The feature that stands out on this patch of protein is a phenylalanine ring, exposed on a helix among greasy neighbors, with charged side chains close around it. The patch belongs to the excisionase of the mobile element ICEBs1, here from Oceanobacillus oncorhynchi. A protein of this kind helps a mobile element cut itself out of its host's chromosome.

Target, ICEBs1 excisionase: MTNSKEFLDRDDVMQILDCSRNKAYTIIRDLNKEMEDEGYYVVQGKVNRKKFEDKFVYHGSKAKLETV

The binder is a nanobody, a single antibody domain that grips mainly with three loops, CDR1, CDR2 and CDR3. Its residues are numbered straight along the chain shown, not by an antibody scheme.

Starting nanobody: QVQLQESGGGLVQPGGSLRLSCSASGSTSGIYLMGWYRQALGKQRELVANIFITGIAFYIDSVKGRFTISRDNAKNMVYLQMNSLKPEDTAVYFCNASQLVDEDSIGIEDYWGQGTQVTVSS

Predicted structure:
Amino acid sequence: MTNSKEFLDRDDVMQILDCSRNKAYTIIRDLNKEMEDEGYYVVQGKVNRKKFEDKFVYHGSKAKLETV
Amino acid sequence: QVQLQESGGGLVQPGGSLRLSCSASGSTSGIYLMGWYRQALGKQRELVANIFITGIAFYIDSVKGRFTISRDNAKNMVYLQMNSLKPEDTAVYFCNASQLVDEDSIGIEDYWGQGTQVTVSS
């Protein structure tokens, strides 16, 4: 129950990031717009957990070598 | 903005242990994630472990069971306990912090420390 959710709701996002309700809403809205632009379906009021992790944990392409 | 200072690197034998520390100072409000990346000579920087301000941690497979990330929110510190070190763990280890900015858009600022060398050899 605690860590296998495929989708995160606003409260989940608030608890994970320790952020405001408005910030969590903005995050879900913007990530779902990205998902829709990529041709994926979205669930209203929730964000795909893998998409969320890619954005906030892995920062998209953070594996790329950074130039000094 | 945010300054990160690493410590705890060094030279150890295979099987040894090191504990890395990282302090965050400056405008630290909104930091939601801190973690460790490493870069071996000739390789790309790779994630090692991250921890959310709430205590949820992530590890890459090659360090699970050997490395433990933890944080002290009151001191703005993050730690990486590295046990059972192997030669392939040799790298410069960088502290990273990710900060939420802007209320009305997704805004993330990333900060990096200068790196601390970890060398595992006989």

The exposed ring is the target's F56. In the starting model, the binder's Y32 and I108 lay against it, and so did I106, which also reached I27, D30, L31 and K55 of the target. CDR2 covered I16, L17 and V57. Polar contacts framed this greasy center: S98 and D110 bonded to the target's H59, while the tip of CDR3 met K23, S20 and N22.

All the structures and effects below come from a prediction model, not from measurements, and real binding may differ. Each mutant carried one edit and was compared with the reference, meaning the best design up to that point.

## S105R

S105 sat near the tip of CDR3, where its backbone hydrogen-bonded to the target's K23. The edit swapped a small polar side chain for a long, positively charged one. Predicted affinity was essentially unchanged, so the reference stayed as it was. R105 kept the same backbone bond to K23, and its side chain added no steady contact. That probably explains the flat result: the contact that mattered here did not depend on the side chain.

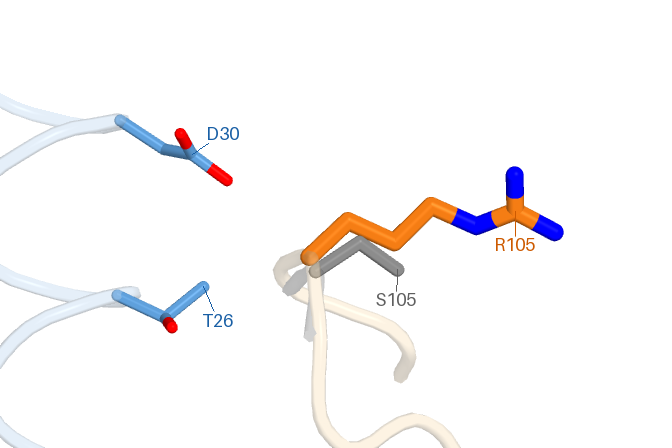
Close-up of S105R, with the old side chain in gray, the new one in orange and the target's T26 and D30 in blue. Only one of the repeated predictions is pictured each time, with dashes for its possible hydrogen bonds; the text counts only contacts that most of the models share.

## I53E

I53, in CDR2, only grazed the target's I16, L17 and D18. The edit put a negatively charged side chain in place of a greasy one. By the model, this mutant was about as likely to bind as the reference, which was kept. E53 of the binder came near D18, another acid, and that pairing should be mildly unfavorable. The old contact was so light, though, that there was little to lose, which may be why the repulsion hardly registered.

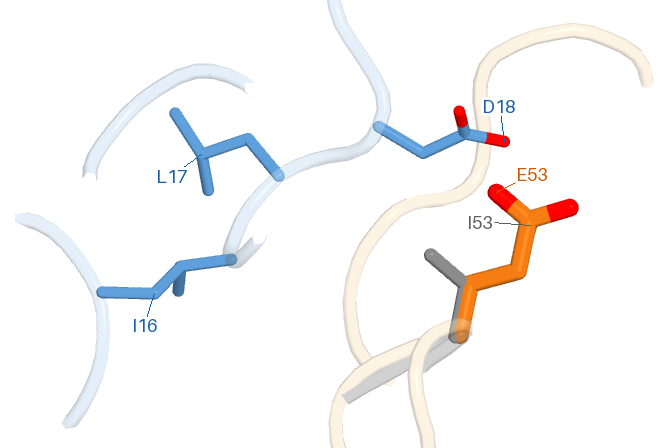
Close-up of I53E, with the target's I16, L17 and D18 drawn.

## D110S

D110, at the far end of CDR3, hydrogen-bonded to the target's H59. The edit replaced the acid with a smaller, uncharged side chain. It was predicted to be harmless, and the reference did not change. S110 made no steady contact with the target, and the bond between the binder's E103 and S20 disappeared as well. Losing two polar contacts without a predicted penalty suggests that neither was holding much on its own in this version of the interface.

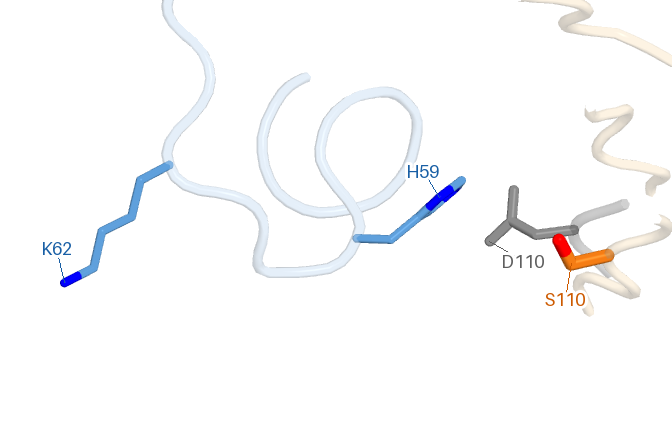
Close-up of D110S, with the target's H59 and K62 drawn.

## D104S

D104 sat at the tip of CDR3, lightly touching N22, T26 and R29 of the target. The edit removed its negative charge and left a short polar side chain. The modelled interface neither improved nor deteriorated noticeably, and the reference carried on. S104 still brushed T26 and R29, while the framework residue Q44 let go of the target's L65. An acid near R29 looks useful on paper, but the contact was probably too loose for its charge to count.

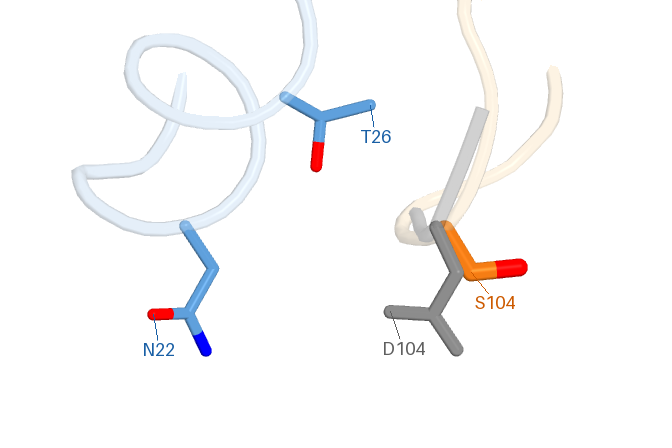
Close-up of D104S, with the target's N22 and T26 drawn.

## D104T

The same position was tried with threonine, which is also uncharged but carries an extra methyl group. The starting point was again D104, with its light touches on N22, T26 and R29. This edit too was predicted to make no real difference, and the reference stayed in place. T104 grazed T26 and R29, and Q44 again lost its contact with L65. The added methyl found nothing steady to press against, which fits a side chain at the edge of the interface.

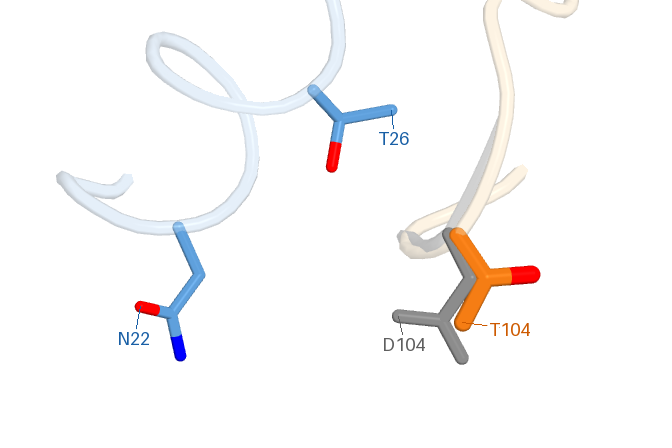
Close-up of D104T, with the target's N22 and T26 drawn.

## D104Q

Glutamine was the next residue tried in place of D104, longer than the acid and neutral. The old side chain's contacts were the same faint ones with N22, T26 and R29. Predicted affinity came out level with the reference, which was retained. Q104 only skimmed T26 and R29, and the Q44 contact with L65 was missing once more. Short, branched or long, the neutral side chains tried here all behaved alike, so the position appears tolerant.

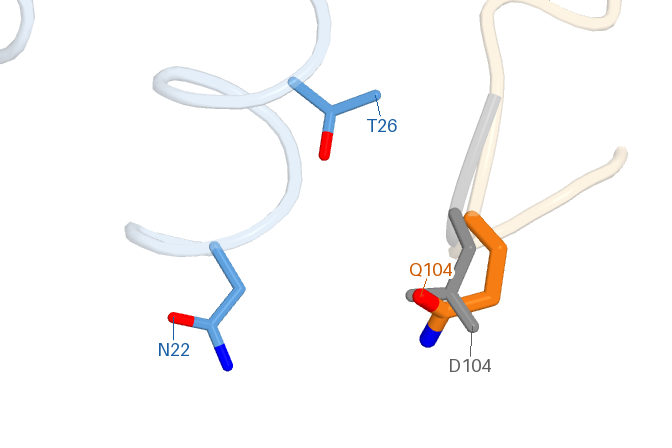
Close-up of D104Q, with the target's N22 and T26 drawn.

## I106V

I106 was the greasy anchor of CDR3, pressed against I27, D30, L31, K55 and F56 of the target. The edit trimmed it by one carbon while keeping it branched and greasy. The mutant was, by the model, no more and no less likely to bind, and the reference was unchanged. V106 held on to I27, D30 and K55, gave up L31 and F56, and gained a backbone hydrogen bond to D30. Since valine is nearly as greasy as isoleucine, much of the contact may simply have survived.

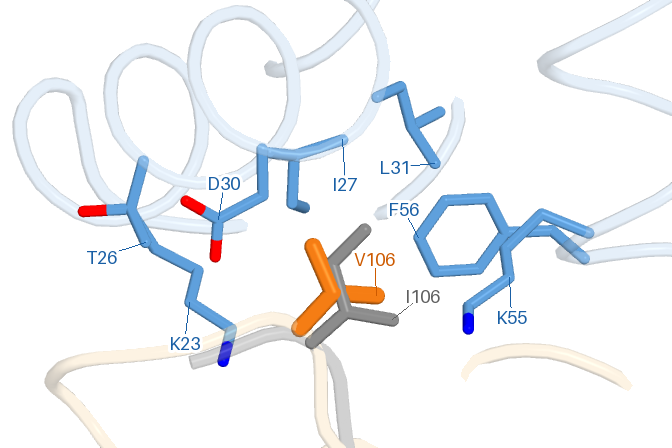
Close-up of I106V, with the target's K23, T26, I27, D30, L31, K55 and F56 drawn.

## F52L

F52, in CDR2, lay over the target's I16, L17 and V57. The edit exchanged its aromatic ring for a smaller, flexible greasy side chain. It was predicted to boost binding, and L52 became part of the reference. Oddly, L52 itself touched only I16. Elsewhere, the binder's I56 picked up M1 of the target, and Q44 lost L65. Leucine still suits a greasy patch, but the listed contacts went down rather than up at this position, so they do not explain the gain.

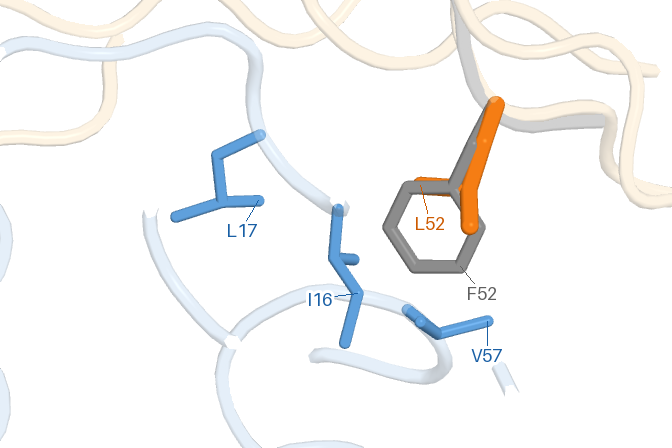
Close-up of F52L, with the target's I16, L17 and V57 drawn.

## D102W

D102, in CDR3, met the target's K23 through a backbone hydrogen bond. The edit turned a small acid into the largest aromatic side chain. The modelled interface improved, and W102 was carried forward alongside L52. The binder settled into a somewhat different pose. W102 lay against K23 and I27, F58 gained Y58, and I108 gained H59. In exchange, the backbone bonds of residues 102 and 105 to K23 were lost, along with the E103 bond to S20 and the I106 contact with D30. The gain could come from the new ring or from removing the acid, and this mutant alone cannot separate the two.

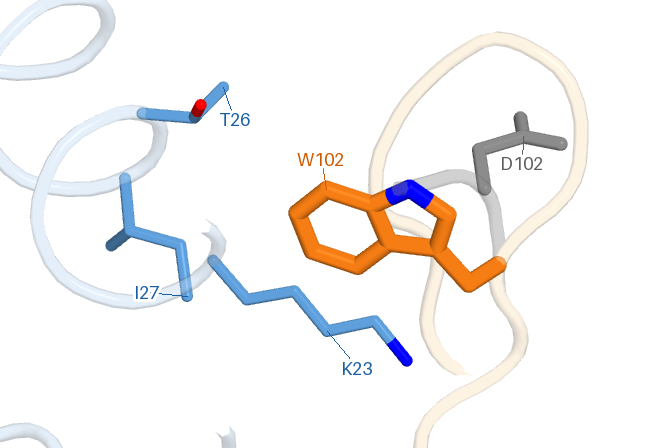
Close-up of D102W, with the target's K23, T26 and I27 drawn.

## S98H

S98, at the base of CDR3, hydrogen-bonded to the target's H59. The edit put a bulkier, ring-shaped side chain in its place. This was predicted to be very harmful, and the reference kept its serine. H98 stacked up against H59 instead of bonding to it, and the whole pose moved. I108 gained K55, while W102 lost I27. The likely problem is size: a spot that suited a small side chain had to make room for a much larger one.

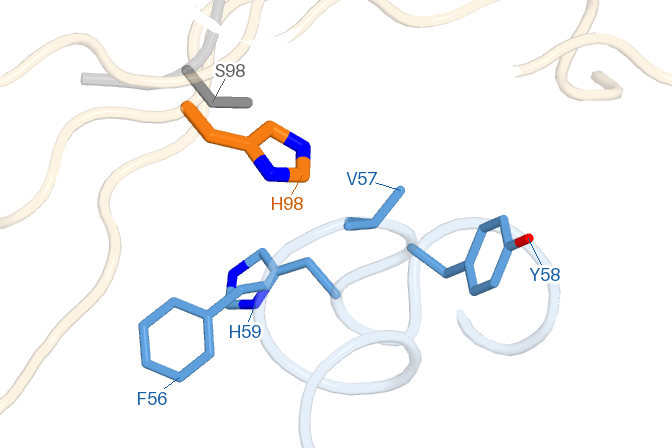
Close-up of S98H, with the target's F56, V57, Y58 and H59 drawn.

## W102G

Position 102 was revisited in the reference, where W102 lay against K23 and I27 of the target. The edit removed the side chain altogether. Predicted affinity was much the same as before, and the tryptophan stayed in the reference. G102 formed a backbone hydrogen bond to K23, as did V101 and S105, and I106 regained D30, while F58 lost Y58. The ring therefore seems dispensable here. Tryptophan and glycine share the absence of a negative charge, so losing the acid may have mattered more than gaining the ring.

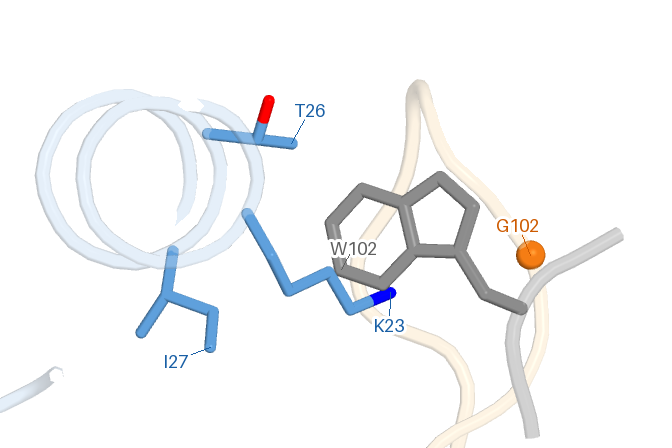
Close-up of W102G, with the target's K23, T26 and I27 drawn.

## L33G

L33, in CDR1, pressed against V57 of the target. The edit stripped away its greasy side chain and left only backbone. The mutant was far less likely to bind, by the model, and was not carried forward. G33 made no steady contact, and the pose shifted. S98 lost its bond to H59, and W102 lost I27. New contacts did form, from N50 to V57, from T54 to the backbone of I16 and from the backbone of I106 to D30, but they did not make up the difference. Glycine has nothing greasy to offer V57, which is the probable cause.

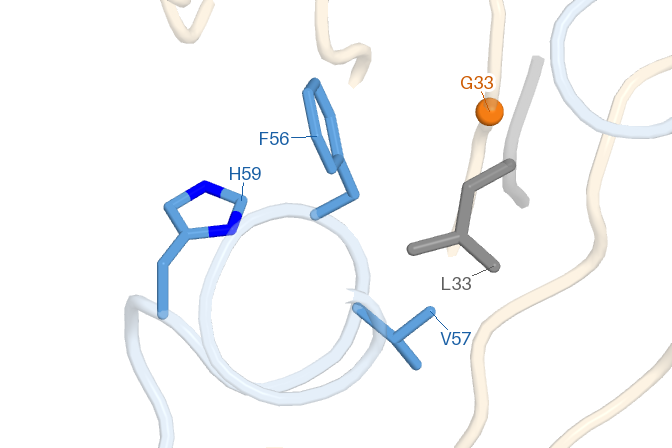
Close-up of L33G, with the target's F56, V57 and H59 drawn.

## F58V

F58, at the end of CDR2, lay across E53, V57 and Y58 of the target. The edit replaced its broad ring with a small branched side chain. It was predicted to diminish binding, so the reference kept the phenylalanine. V58 still touched Y58 but no longer reached E53 or V57. Valine is greasy too, so the likely shortfall is in size, with less surface available to cover the neighboring residues.

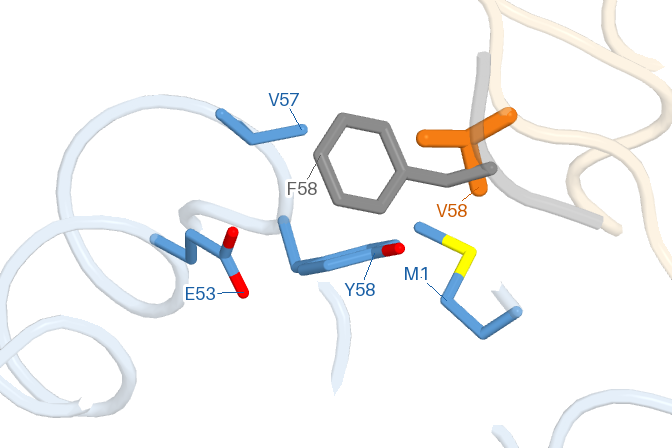
Close-up of F58V, with the target's M1, E53, V57 and Y58 drawn.

## Y32R

Y32, in CDR1, did two jobs at once. Its ring lay against L17 and F56 of the target, and its side chain hydrogen-bonded to the backbone of F56. The edit brought in a long, positively charged side chain. Predicted affinity was much lower, and the tyrosine was retained. The model could not settle on a reliable placement for this mutant, so its new contacts cannot be read. A plausible reason is that arginine lacks the aromatic ring and brings a charge to a greasy spot.

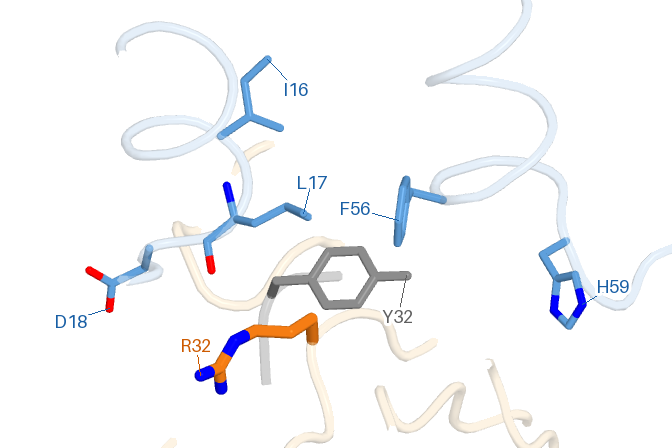
Close-up of Y32R, with the target's I16, L17, D18, F56 and H59 drawn.

## D110E

D110 had its hydrogen bond to the target's H59 in this reference too. The edit kept the negative charge but lengthened the side chain by one carbon. The modelled interface deteriorated, and the aspartate stayed. E110 had no steady contact with the target, the pose shifted, and I108 gained K55. The missing H59 bond is not a sufficient explanation, because serine had lost it without a predicted cost, although in an earlier reference. The extra length may be what disturbed the fit.

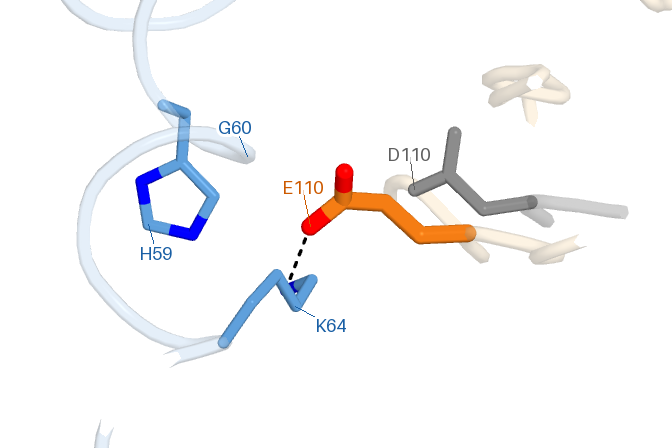
Close-up of D110E, with the target's H59, G60 and K64 drawn.

## Y32L

Leucine was tried in place of Y32, the residue that touched L17 and F56 and bonded to the backbone of F56. This edit stayed greasy but gave up both the ring and the hydroxyl group. It was predicted to be severely harmful, and the reference held on to its tyrosine. Once more, the model reached no dependable pose, so there are no new contacts to interpret. Greasiness alone was evidently not enough in the prediction. Arginine and leucine both lack tyrosine's combination of aromatic ring and hydroxyl.

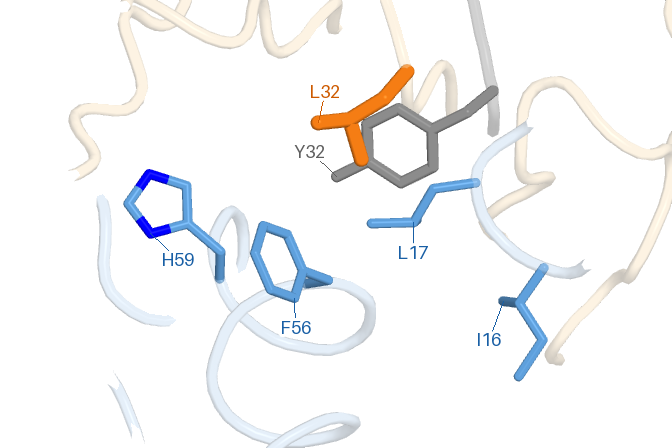
Close-up of Y32L, with the target's I16, L17, F56 and H59 drawn.

## L100W

L100, in CDR3, rested against L17 and F56 of the target. The edit swapped a medium-sized greasy side chain for a large aromatic one. The mutant was more likely to bind, by the model, and W100 joined L52 and W102 in the reference. W100 kept L17 and F56 and added K23. With a shift in pose, T54 gained D18 and a bond to the backbone of I16, and I56 gained I16. L52 lost I16, and the ring of W102 came away from K23 and I27. The broader ring probably covers the greasy surface around F56 better, though the shift may have contributed.

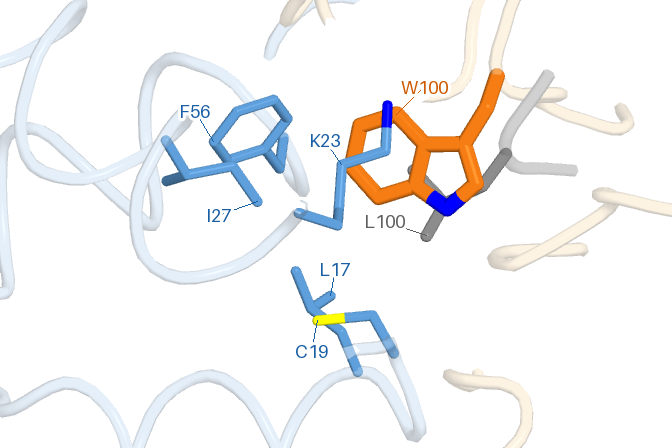
Close-up of L100W, with the target's L17, C19, K23, I27 and F56 drawn.

## G30S

G30, in CDR1, had no steady contact with the target. The edit added a small polar side chain. It was predicted to be neutral, and the reference did not change. S30 touched nothing steadily either, so a side chain this small, sitting away from the target, had little means of changing the interface.

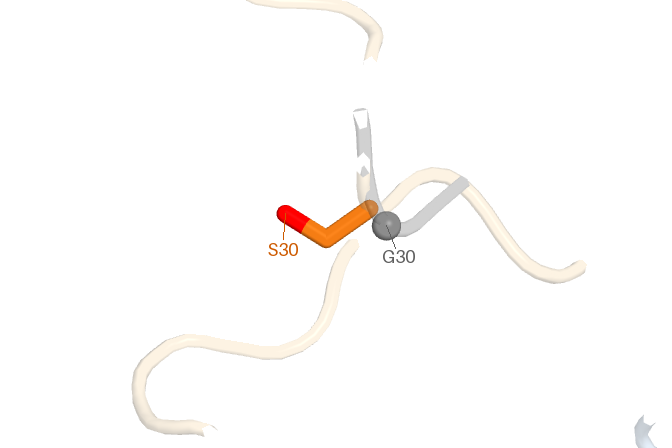
Close-up of G30S, where no target residue is near enough to be drawn.

## E103S

E103, at the tip of CDR3, hydrogen-bonded to the target's S20 through its side chain and to K23 through its backbone. The edit left a short, neutral side chain. Predicted affinity fell sharply, and the glutamate was kept. S103 made no steady contact. T54 lost its bond to I16 and its contact with D18, and I56 lost I16. R45 gained L65, F58 gained E53 and W102 gained K23, without compensating. The S20 bond had lapsed in earlier mutants without harm, so its loss alone is a weak explanation. Losing a negative charge in the neighborhood of K23 may have added to the damage.

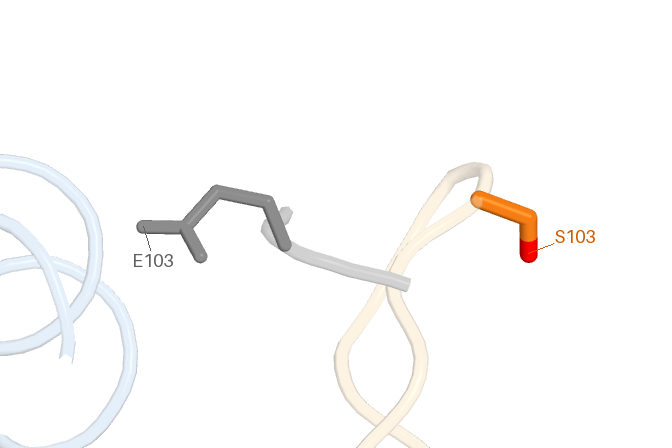
Close-up of E103S, with the old binder laid onto the new pose and no target residue near enough to be drawn.

## The final design

The best design overall was the one carrying F52L, D102W and L100W. Its predicted affinity was far higher than that of the starting nanobody, although the model was only moderately sure of the interface.

Final nanobody: QVQLQESGGGLVQPGGSLRLSCSASGSTSGIYLMGWYRQALGKQRELVANILITGIAFYIDSVKGRFTISRDNAKNMVYLQMNSLKPEDTAVYFCNASQWVWEDSIGIEDYWGQGTQVTVSS

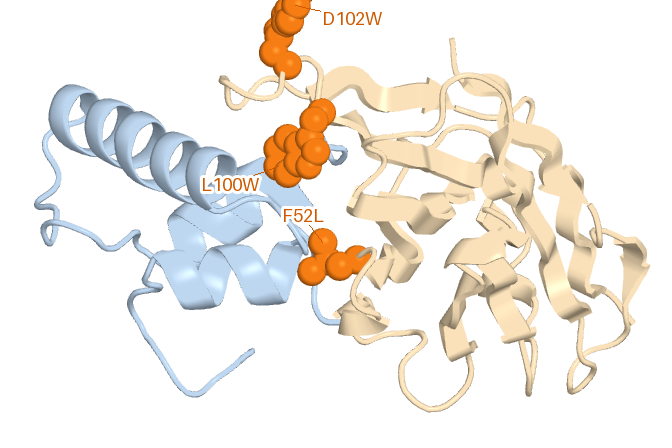
The whole final complex, with the target in pale blue, the binder in pale orange and the side chains that differ from the start as orange spheres.

## What this target wants from a binder

The predictions favor a greasy, largely aromatic center around the target's L17, F56 and V57. At position 32 they favor tyrosine, whose ring and hydroxyl both find partners; neither a charged nor a plain greasy replacement was tolerated. Position 33 wants a greasy side chain against V57, and position 58 a broad aromatic one. At position 100, tryptophan was favored over leucine. Position 106 needs a branched greasy residue, with isoleucine and valine about equal.

Around that center, fit and polarity seem to matter more. Position 98 favors a small serine facing H59, not a bulky ring. Position 103 favors glutamate near S20 and K23. At position 110, aspartate and serine came out level, while the longer glutamate was worse.

Two lessons carry more doubt. Leucine was favored over phenylalanine at position 52, but the contacts do not show why. At position 102, tryptophan improved on aspartate, yet glycine matched tryptophan, so avoiding the acid may matter more than adding a ring.

Positions 30, 53, 104 and 105 accepted the changes tried with little predicted effect, which leaves them open for adjusting other properties. The edits to avoid, according to the model, are those that hollow out the greasy center, put a charge in place of Y32, or force bulk into the tight spot beside H59.